The target is thiamine diphosphokinase from flowering plants (Mesangiospermae), or possibly one domain of it, with the sequence: MDSIRDDVKEFYSNLEVKIVDEADDQDTTDLHKCVAFICDNRPTLDKSNQLCILVAGALGGRFDHEVGNINVLYRFSNTRIVLLSDDCLIYLLPRTHSHEIFVLKSVEGPHCGLIPAGAPSASTTTTGLKWNLDDTAMSFGGLISTSNIALEEKITVHSDSDLLWTISIRHPNKKI

The starting binder is a nanobody, numbered sequentially along its chain rather than by an antibody scheme: EVQLVESGGGLVQAGGSLRLSCVASGIFSDDDVLAWYRQPPGNERDWVATIYEDTPRYADSVKGRFTVSRDNAKNTLYLQMNSLEPEDTATYYCWDWDNAIWGQGTLVTVSS

Folding the sequences together gives this model.
Amino acid sequence: MDSIRDDVKEFYSNLEVKIVDEADDQDTTDLHKCVAFICDNRPTLDKSNQLCILVAGALGGRFDHEVGNINVLYRFSNTRIVLLSDDCLIYLLPRTHSHEIFVLKSVEGPHCGLIPAGAPSASTTTTGLKWNLDDTAMSFGGLISTSNIALEEKITVHSDSDLLWTISIRHPNKKI
Amino acid sequence: EVQLVESGGGLVQAGGSLRLSCVASGIFSDDDVLAWYRQPPGNERDWVATIYEDTPRYADSVKGRFTVSRDNAKNTLYLQMNSLEPEDTATYYCWDWDNAIWGQGTLVTVSS
């Protein structure tokens, strides 16, 4: 646990990192309130230091709590929030930006996906994946990107909709 | 217990070619994502190429000069390196992404 947190801290050395542990309490009202409190008490955003919130234990257990935690990603889309479980991580890619995702190969991947859980996308374009999208429409209930493979260290995503990015992470007990 | 063993490294003059091999022992799934990395002297490991099934991807620095391929019947990953430059000098490692396993590395030295 500490080494994974240290690795994440080192990778985001220019980011203010807050850790929220949801392992024992999966009430989505609590996460929403916690994130709102952190955002309300933050001084005016310093462009050189961005807030990043890591939520441990955010997935697993009751599905409605998982959905509620994912809903928080959409509600606070201007804040970097990463939901963590033993087997994967999830975060939102807001449509307001083009994204570069650097895959940390020691702990992440290669299995990944892009999910338009909110509004449909009329146009999503990616690089670095086995099955790239090229000006491709996506919708929940239609085409979504699951069981994809990160082939390159850098994945790029450009979309007209907010998308969930998810990537597998390794179980700590499966050391090499 | 899966192990990866690289071979084929050595000393070569600039403009030359080498072919590296990485042989897996133990279970080696046909759908594993396999990659080559290299570590120049005194530097971090850099990504070189990845292959999944028959789909390769390459770092910009090696595109057009290096070719990654695999022979699943032999549990072997290959890296064909052409038009070698002194900047390609490094220890080359194979990486099995699904199992999170590194090989021990093979040294490639490109003299000018």

All structures and binding effects described here are computed, not measured, and may be mistaken.

Predicted binding by the Arg57→Glu variant trails far behind that of the starting design. In the binder's CDR2 loop, Arg57 forms a salt bridge with the target's Glu152, hydrogen bonds to the backbone of its Leu129 and lies against its Leu151. The variant cannot be placed reliably on the target, perhaps because glutamate cannot donate that hydrogen bond and turns a charge attraction into repulsion.

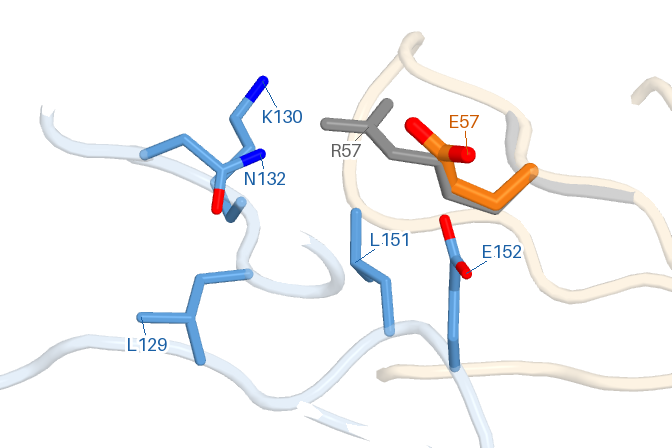
Arg57→Glu near the target's Leu129, Lys130, Leu151 and Glu152, with the variant overlaid on the earlier pose (old side chain gray, new one orange, target residues blue). The close-ups each come from a single predicted structure, whose polar contacts are dashed; a bond that most other predictions lack is treated as absent in the text.

With Thr55→Asp, the predicted affinity of the binder for the target rises. Thr55, also in CDR2, hydrogen bonds to the target's Lys130 and touches its Leu151. Aspartate gives up the leucine contact but forms a salt bridge with the lysine, and this pairing of opposite charges probably accounts for the gain. The mutation is carried forward.

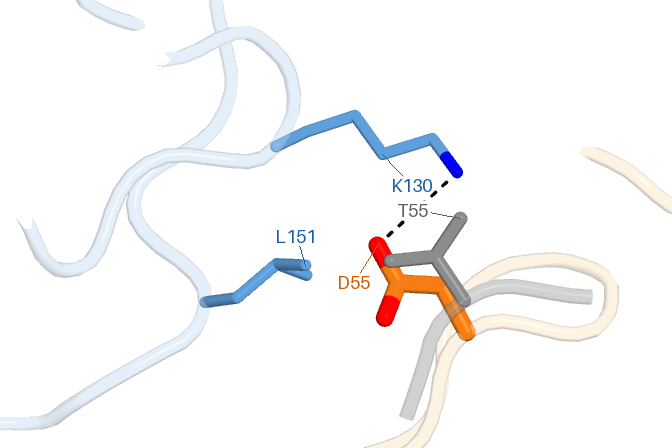
Thr55→Asp beside the target's Lys130 and Leu151.

Under Val33→Ile + Arg57→Glu, modelled binding is better than in the best design so far, and both mutations are kept. In CDR1, Ile33 retains valine's contact with the target's Pro110 but not with its Ile149. Glu57 leaves the target's Leu129 and Glu152 and forms a salt bridge with its Lys130.

The binder also shifts. Its framework Tyr37 replaces Thr50 as hydrogen bond partner to the target's Leu151 backbone, and the target's Glu153 exchanges contact with the binder's Trp47 for contact with Tyr37 and a salt bridge to Arg45. Glutamate at binder position 57 thus appears to depend on context, although the parts played by Ile33 and Asp55 cannot be separated.

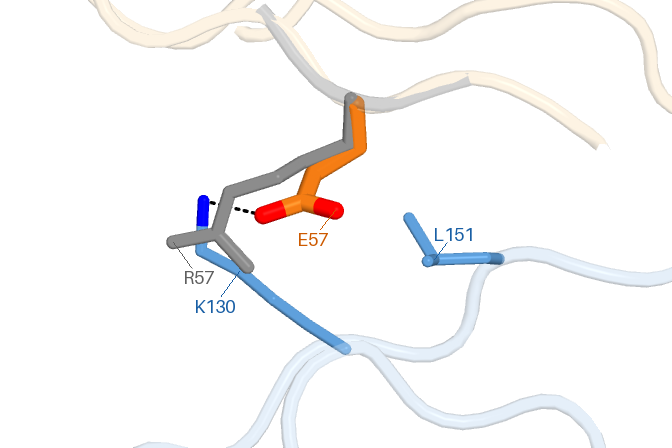
Arg57→Glu beside the target's Lys130 and Leu151, with the old binder overlaid on the new pose.

Tyr52→Asp registers as a possible gain in computed affinity. After the shift, this CDR2 tyrosine touches only the target's Ile149, whereas aspartate forms a salt bridge with the target's Lys130. The binder's Glu57 loses its own bridge to that lysine, and Ile33 parts from the target's Pro110, so position 52 may simply be the better place from which to meet the charge. This variant becomes the best design so far.

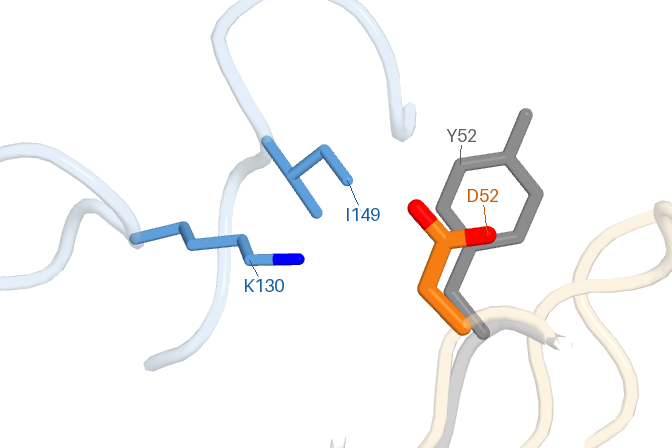
Tyr52→Asp beside the target's Lys130 and Ile149.

The predicted effect of Ala100→Gly on binding is detrimental. Ala100, in the binder's CDR3, rests against the target's Arg170, which glycine scarcely reaches. Removing the methyl group probably costs a small but useful contact and may loosen the loop, so alanine is retained.

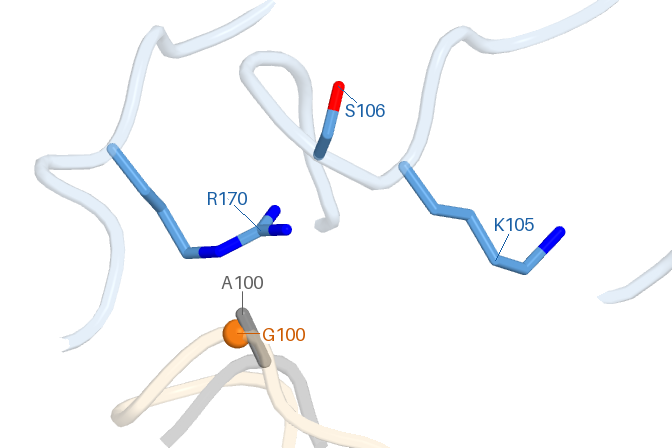
Ala100→Gly near the target's Lys105, Ser106 and Arg170.

Predicted binding by the Asp52→Ser + Ala100→Leu variant falls well short of that of the best design so far. Serine lacks the charge that pairs with the target's Lys130, and leucine adds bulk where alanine meets the target's Arg170. No dependable model of the complex emerges, and either mutation could be responsible.

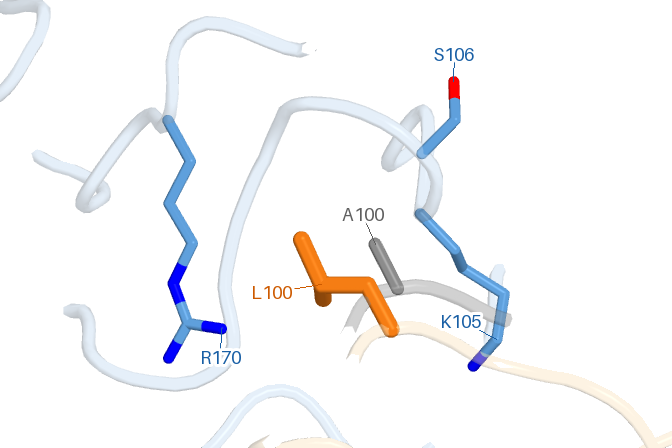
Ala100→Leu near the target's Lys105, Ser106 and Arg170.

With Asp52→Thr + Glu57→Gly, the expected affinity falls sharply. Threonine touches the target's Ile149 and Lys130, but offers the lysine a hydrogen bond in place of a salt bridge. Glycine loses the lysine and only grazes the target's Leu151. The binder moves, and new contacts by its Ile33 and Tyr37 come at the expense of Tyr37's bond to the target's Leu151 and Arg45's bridge to the target's Glu153. Removing both acidic groups may undermine the earlier pose, though their shares of the loss are unknown.

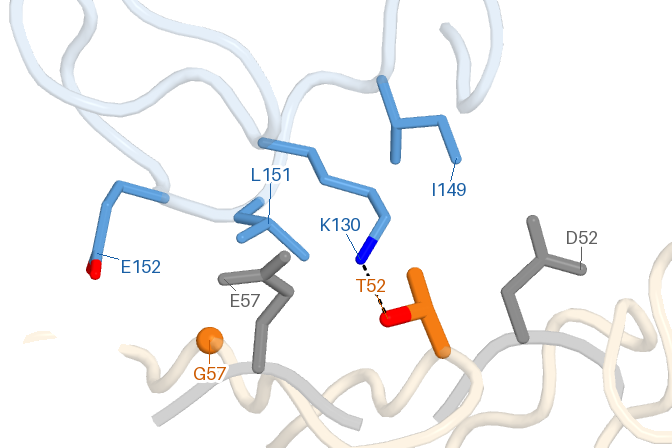
Asp52→Thr + Glu57→Gly among the target's Lys130, Ile149, Leu151 and Glu152.

Under Asp52→Arg, modelled binding is much worse. A long, positive side chain replaces the aspartate that pairs with the target's Lys130, and the binder's position becomes uncertain. Repulsion from the lysine is a plausible cause.

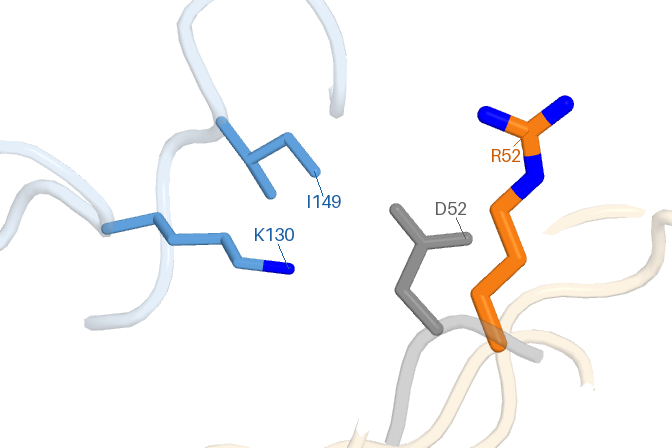
Asp52→Arg near the target's Lys130 and Ile149.

Glu57→Arg registers as a possible large loss of computed affinity. Arginine leaves the target's Lys130 and recovers its original bonds to the target's Leu129 and Glu152, while the binder's Trp47 and Thr50 regain their starting contacts. In exchange, the binder's Tyr37 and Arg45 release the target's Leu151 and Glu153. This single reversion shows that the predictions now strongly prefer glutamate, apparently because the framework contacts that accompany it outweigh arginine's own.

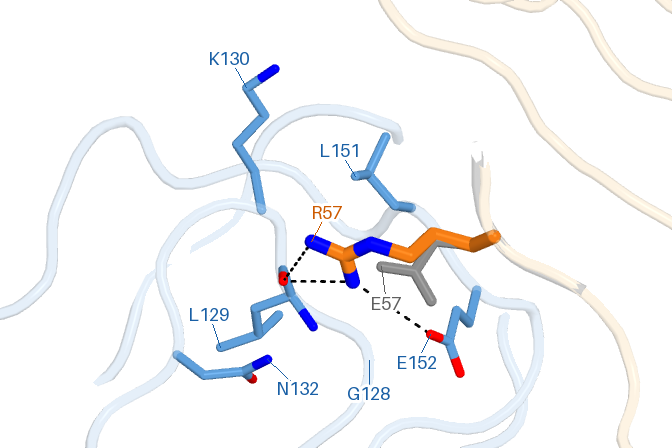
Glu57→Arg near the target's Leu129, Lys130, Leu151 and Glu152, with the old binder overlaid on the new pose.

The predicted effect of Trp97→Pro on binding is severely detrimental. This CDR3 tryptophan lies across the target's Lys105, Gly109 and Pro110, and its backbone hydrogen bonds to the target's Arg170. The proline variant has no well-defined placement. Proline offers far less surface and restricts the backbone, so both the packing and the shape of the loop may suffer.

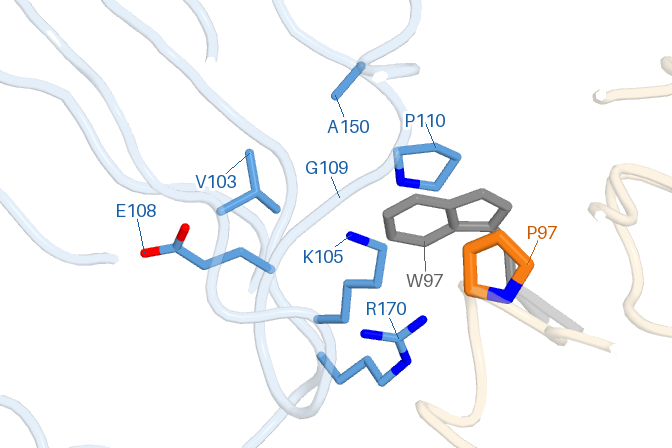
Trp97→Pro near the target's Lys105, Gly109, Pro110 and Arg170, with the variant overlaid on the earlier pose.

Predicted binding by the Thr50→Val variant lags far behind that of the best design so far. Valine keeps this CDR2 position against the target's Leu151 and adds contact with its Lys130. Elsewhere, the binder's Ile33 regains the target's Pro110, but Tyr37 and Arg45 lose the target's Glu153, and Trp102 loses the target's Lys105. These framework losses may explain the decline, but the contacts do not show why swapping a hydroxyl for a methyl group should cause them.

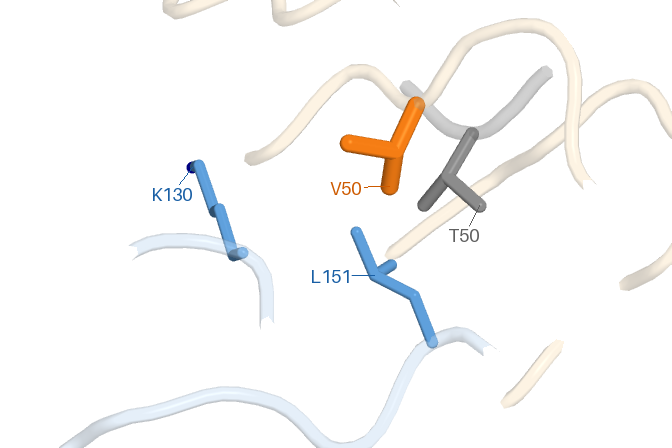
Thr50→Val beside the target's Lys130 and Leu151.

With Asp52→Leu, the expected affinity stays about where it was. Leucine cannot form the salt bridge to the target's Lys130 and hardly meets its Ile149, but the binder's Glu57 resumes its bridge to the lysine, which may compensate. That cannot be the whole explanation, since the design with Tyr52 has the same bridge and fares worse than the one with aspartate. Asp52 is retained.

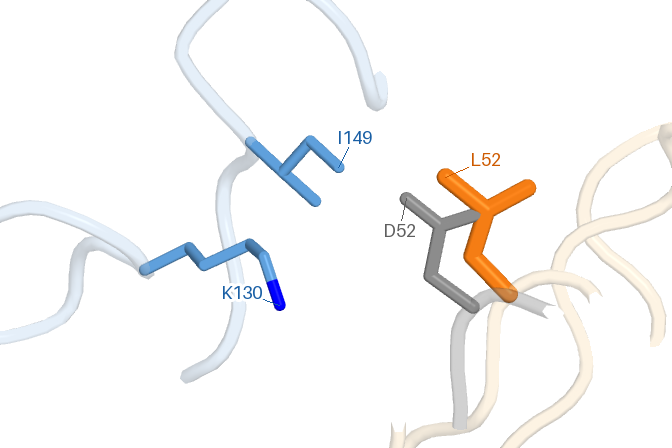
Asp52→Leu near the target's Lys130 and Ile149.

Under Glu57→Asp, modelled binding is essentially unaffected. The shorter side chain keeps the contacts with the target's Lys130 and Leu151 and adds a salt bridge to the lysine. The bridge may add little because the binder's Asp52 and Asp55 already satisfy that charge. Glu57 stays in place.

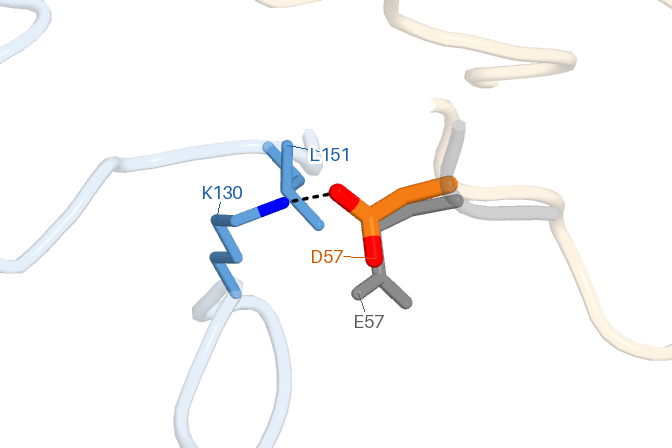
Glu57→Asp beside the target's Lys130 and Leu151.

Ala100→Trp registers as a possible steep drop in computed affinity. A large indole ring replaces the methyl group that meets the target's Arg170, and no trustworthy arrangement of the complex is found. Taken with the glycine result, this suggests a space that rewards a small side chain but cannot accommodate a large one.

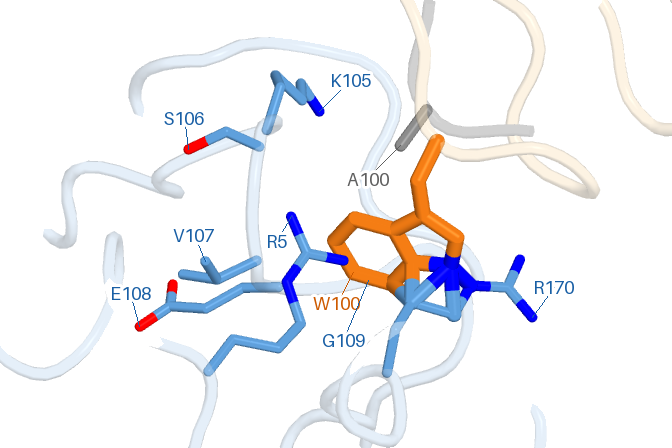
Ala100→Trp near the target's Lys105, Ser106, Val107 and Arg170.

The predicted effect of Asp52→His + Glu57→Arg on binding is strongly unfavorable. Histidine trades the salt bridge for hydrogen bonds to the target's Lys130 and touches its Ile149, while arginine returns to the target's Leu129 and Glu152. The binder shifts, again losing the hold of Tyr37 and Arg45 on the target's Leu151 and Glu153. Arginine alone brings the same losses, so it may suffice to explain the result, and histidine does not rescue it.

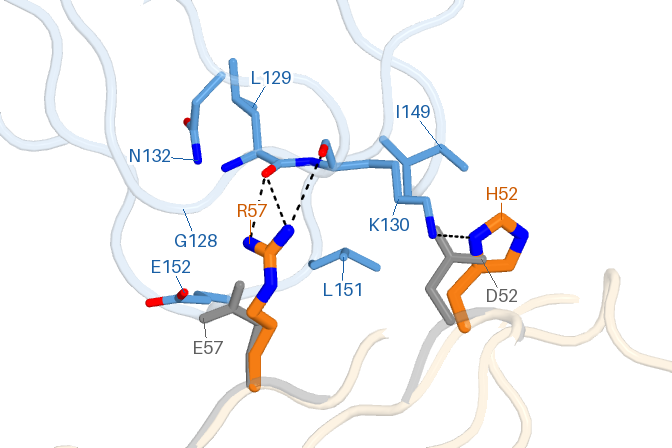
Asp52→His + Glu57→Arg near the target's Leu129, Lys130, Ile149, Leu151 and Glu152, with the old binder overlaid on the new pose.

Predicted binding by the Glu57→Tyr + Ala100→Leu variant is far weaker than that of the best design so far. Tyrosine removes a negative charge beside the target's Lys130, leucine enlarges the side chain facing its Arg170, and the binder's placement is left unresolved. Both designs containing Leu100 behave this way, which is consistent with crowding, but leucine is never tested alone.

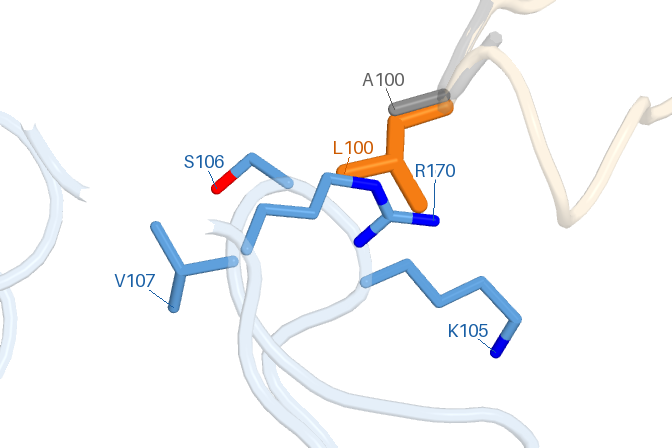
Ala100→Leu near the target's Lys105, Ser106, Val107 and Arg170, with the variant overlaid on the earlier pose.

The best design overall carries Val33→Ile + Tyr52→Asp + Thr55→Asp + Arg57→Glu. It is predicted to bind far better than the starting nanobody, through a confidently modelled interface, and its sequence is: EVQLVESGGGLVQAGGSLRLSCVASGIFSDDDILAWYRQPPGNERDWVATIDEDDPEYADSVKGRFTVSRDNAKNTLYLQMNSLEPEDTATYYCWDWDNAIWGQGTLVTVSS

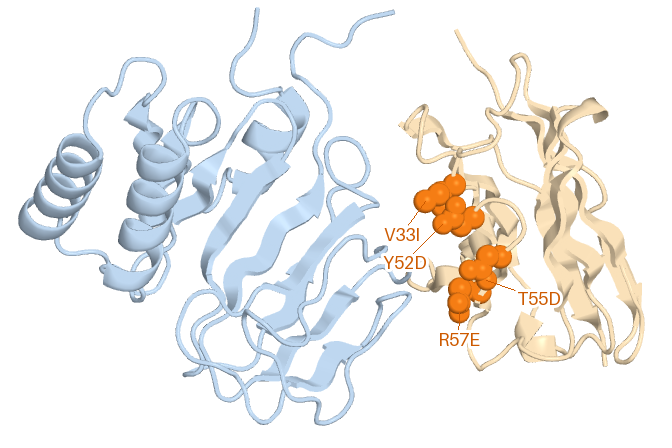
The final complex, with the target pale blue, the binder pale orange and the side chains that differ from the start shown as orange spheres.

Against this target, the predictions favor an acidic CDR2 gathered around the target's Lys130, with aspartate at binder positions 52 and 55 and glutamate or aspartate at 57. Leucine is tolerated at 52, but arginine is disfavored there and, once the other mutations are present, at 57. They also favor keeping threonine at 50, along with the framework contacts in which the binder's Tyr37 hydrogen bonds to the target's Leu151 backbone and Arg45 pairs with the target's Glu153. Several large predicted losses coincide with disruption of these contacts. The binder's Ile33 meets the target's Ile149 in the final model, but its separate value is untested.

In CDR3, the predictions favor tryptophan at 97, spread over the target's Lys105, Gly109 and Pro110, and alanine at 100 against the target's Arg170. The binder's Tyr37, Trp95 and Trp102 add further aromatic contact with that same lysine. Proline at 97, glycine or bulky residues at 100, and valine at 50 are the choices to avoid. Throughout, the predictions favor mutations that suit the whole pose, since a side chain can gain contacts of its own while the design loses more elsewhere.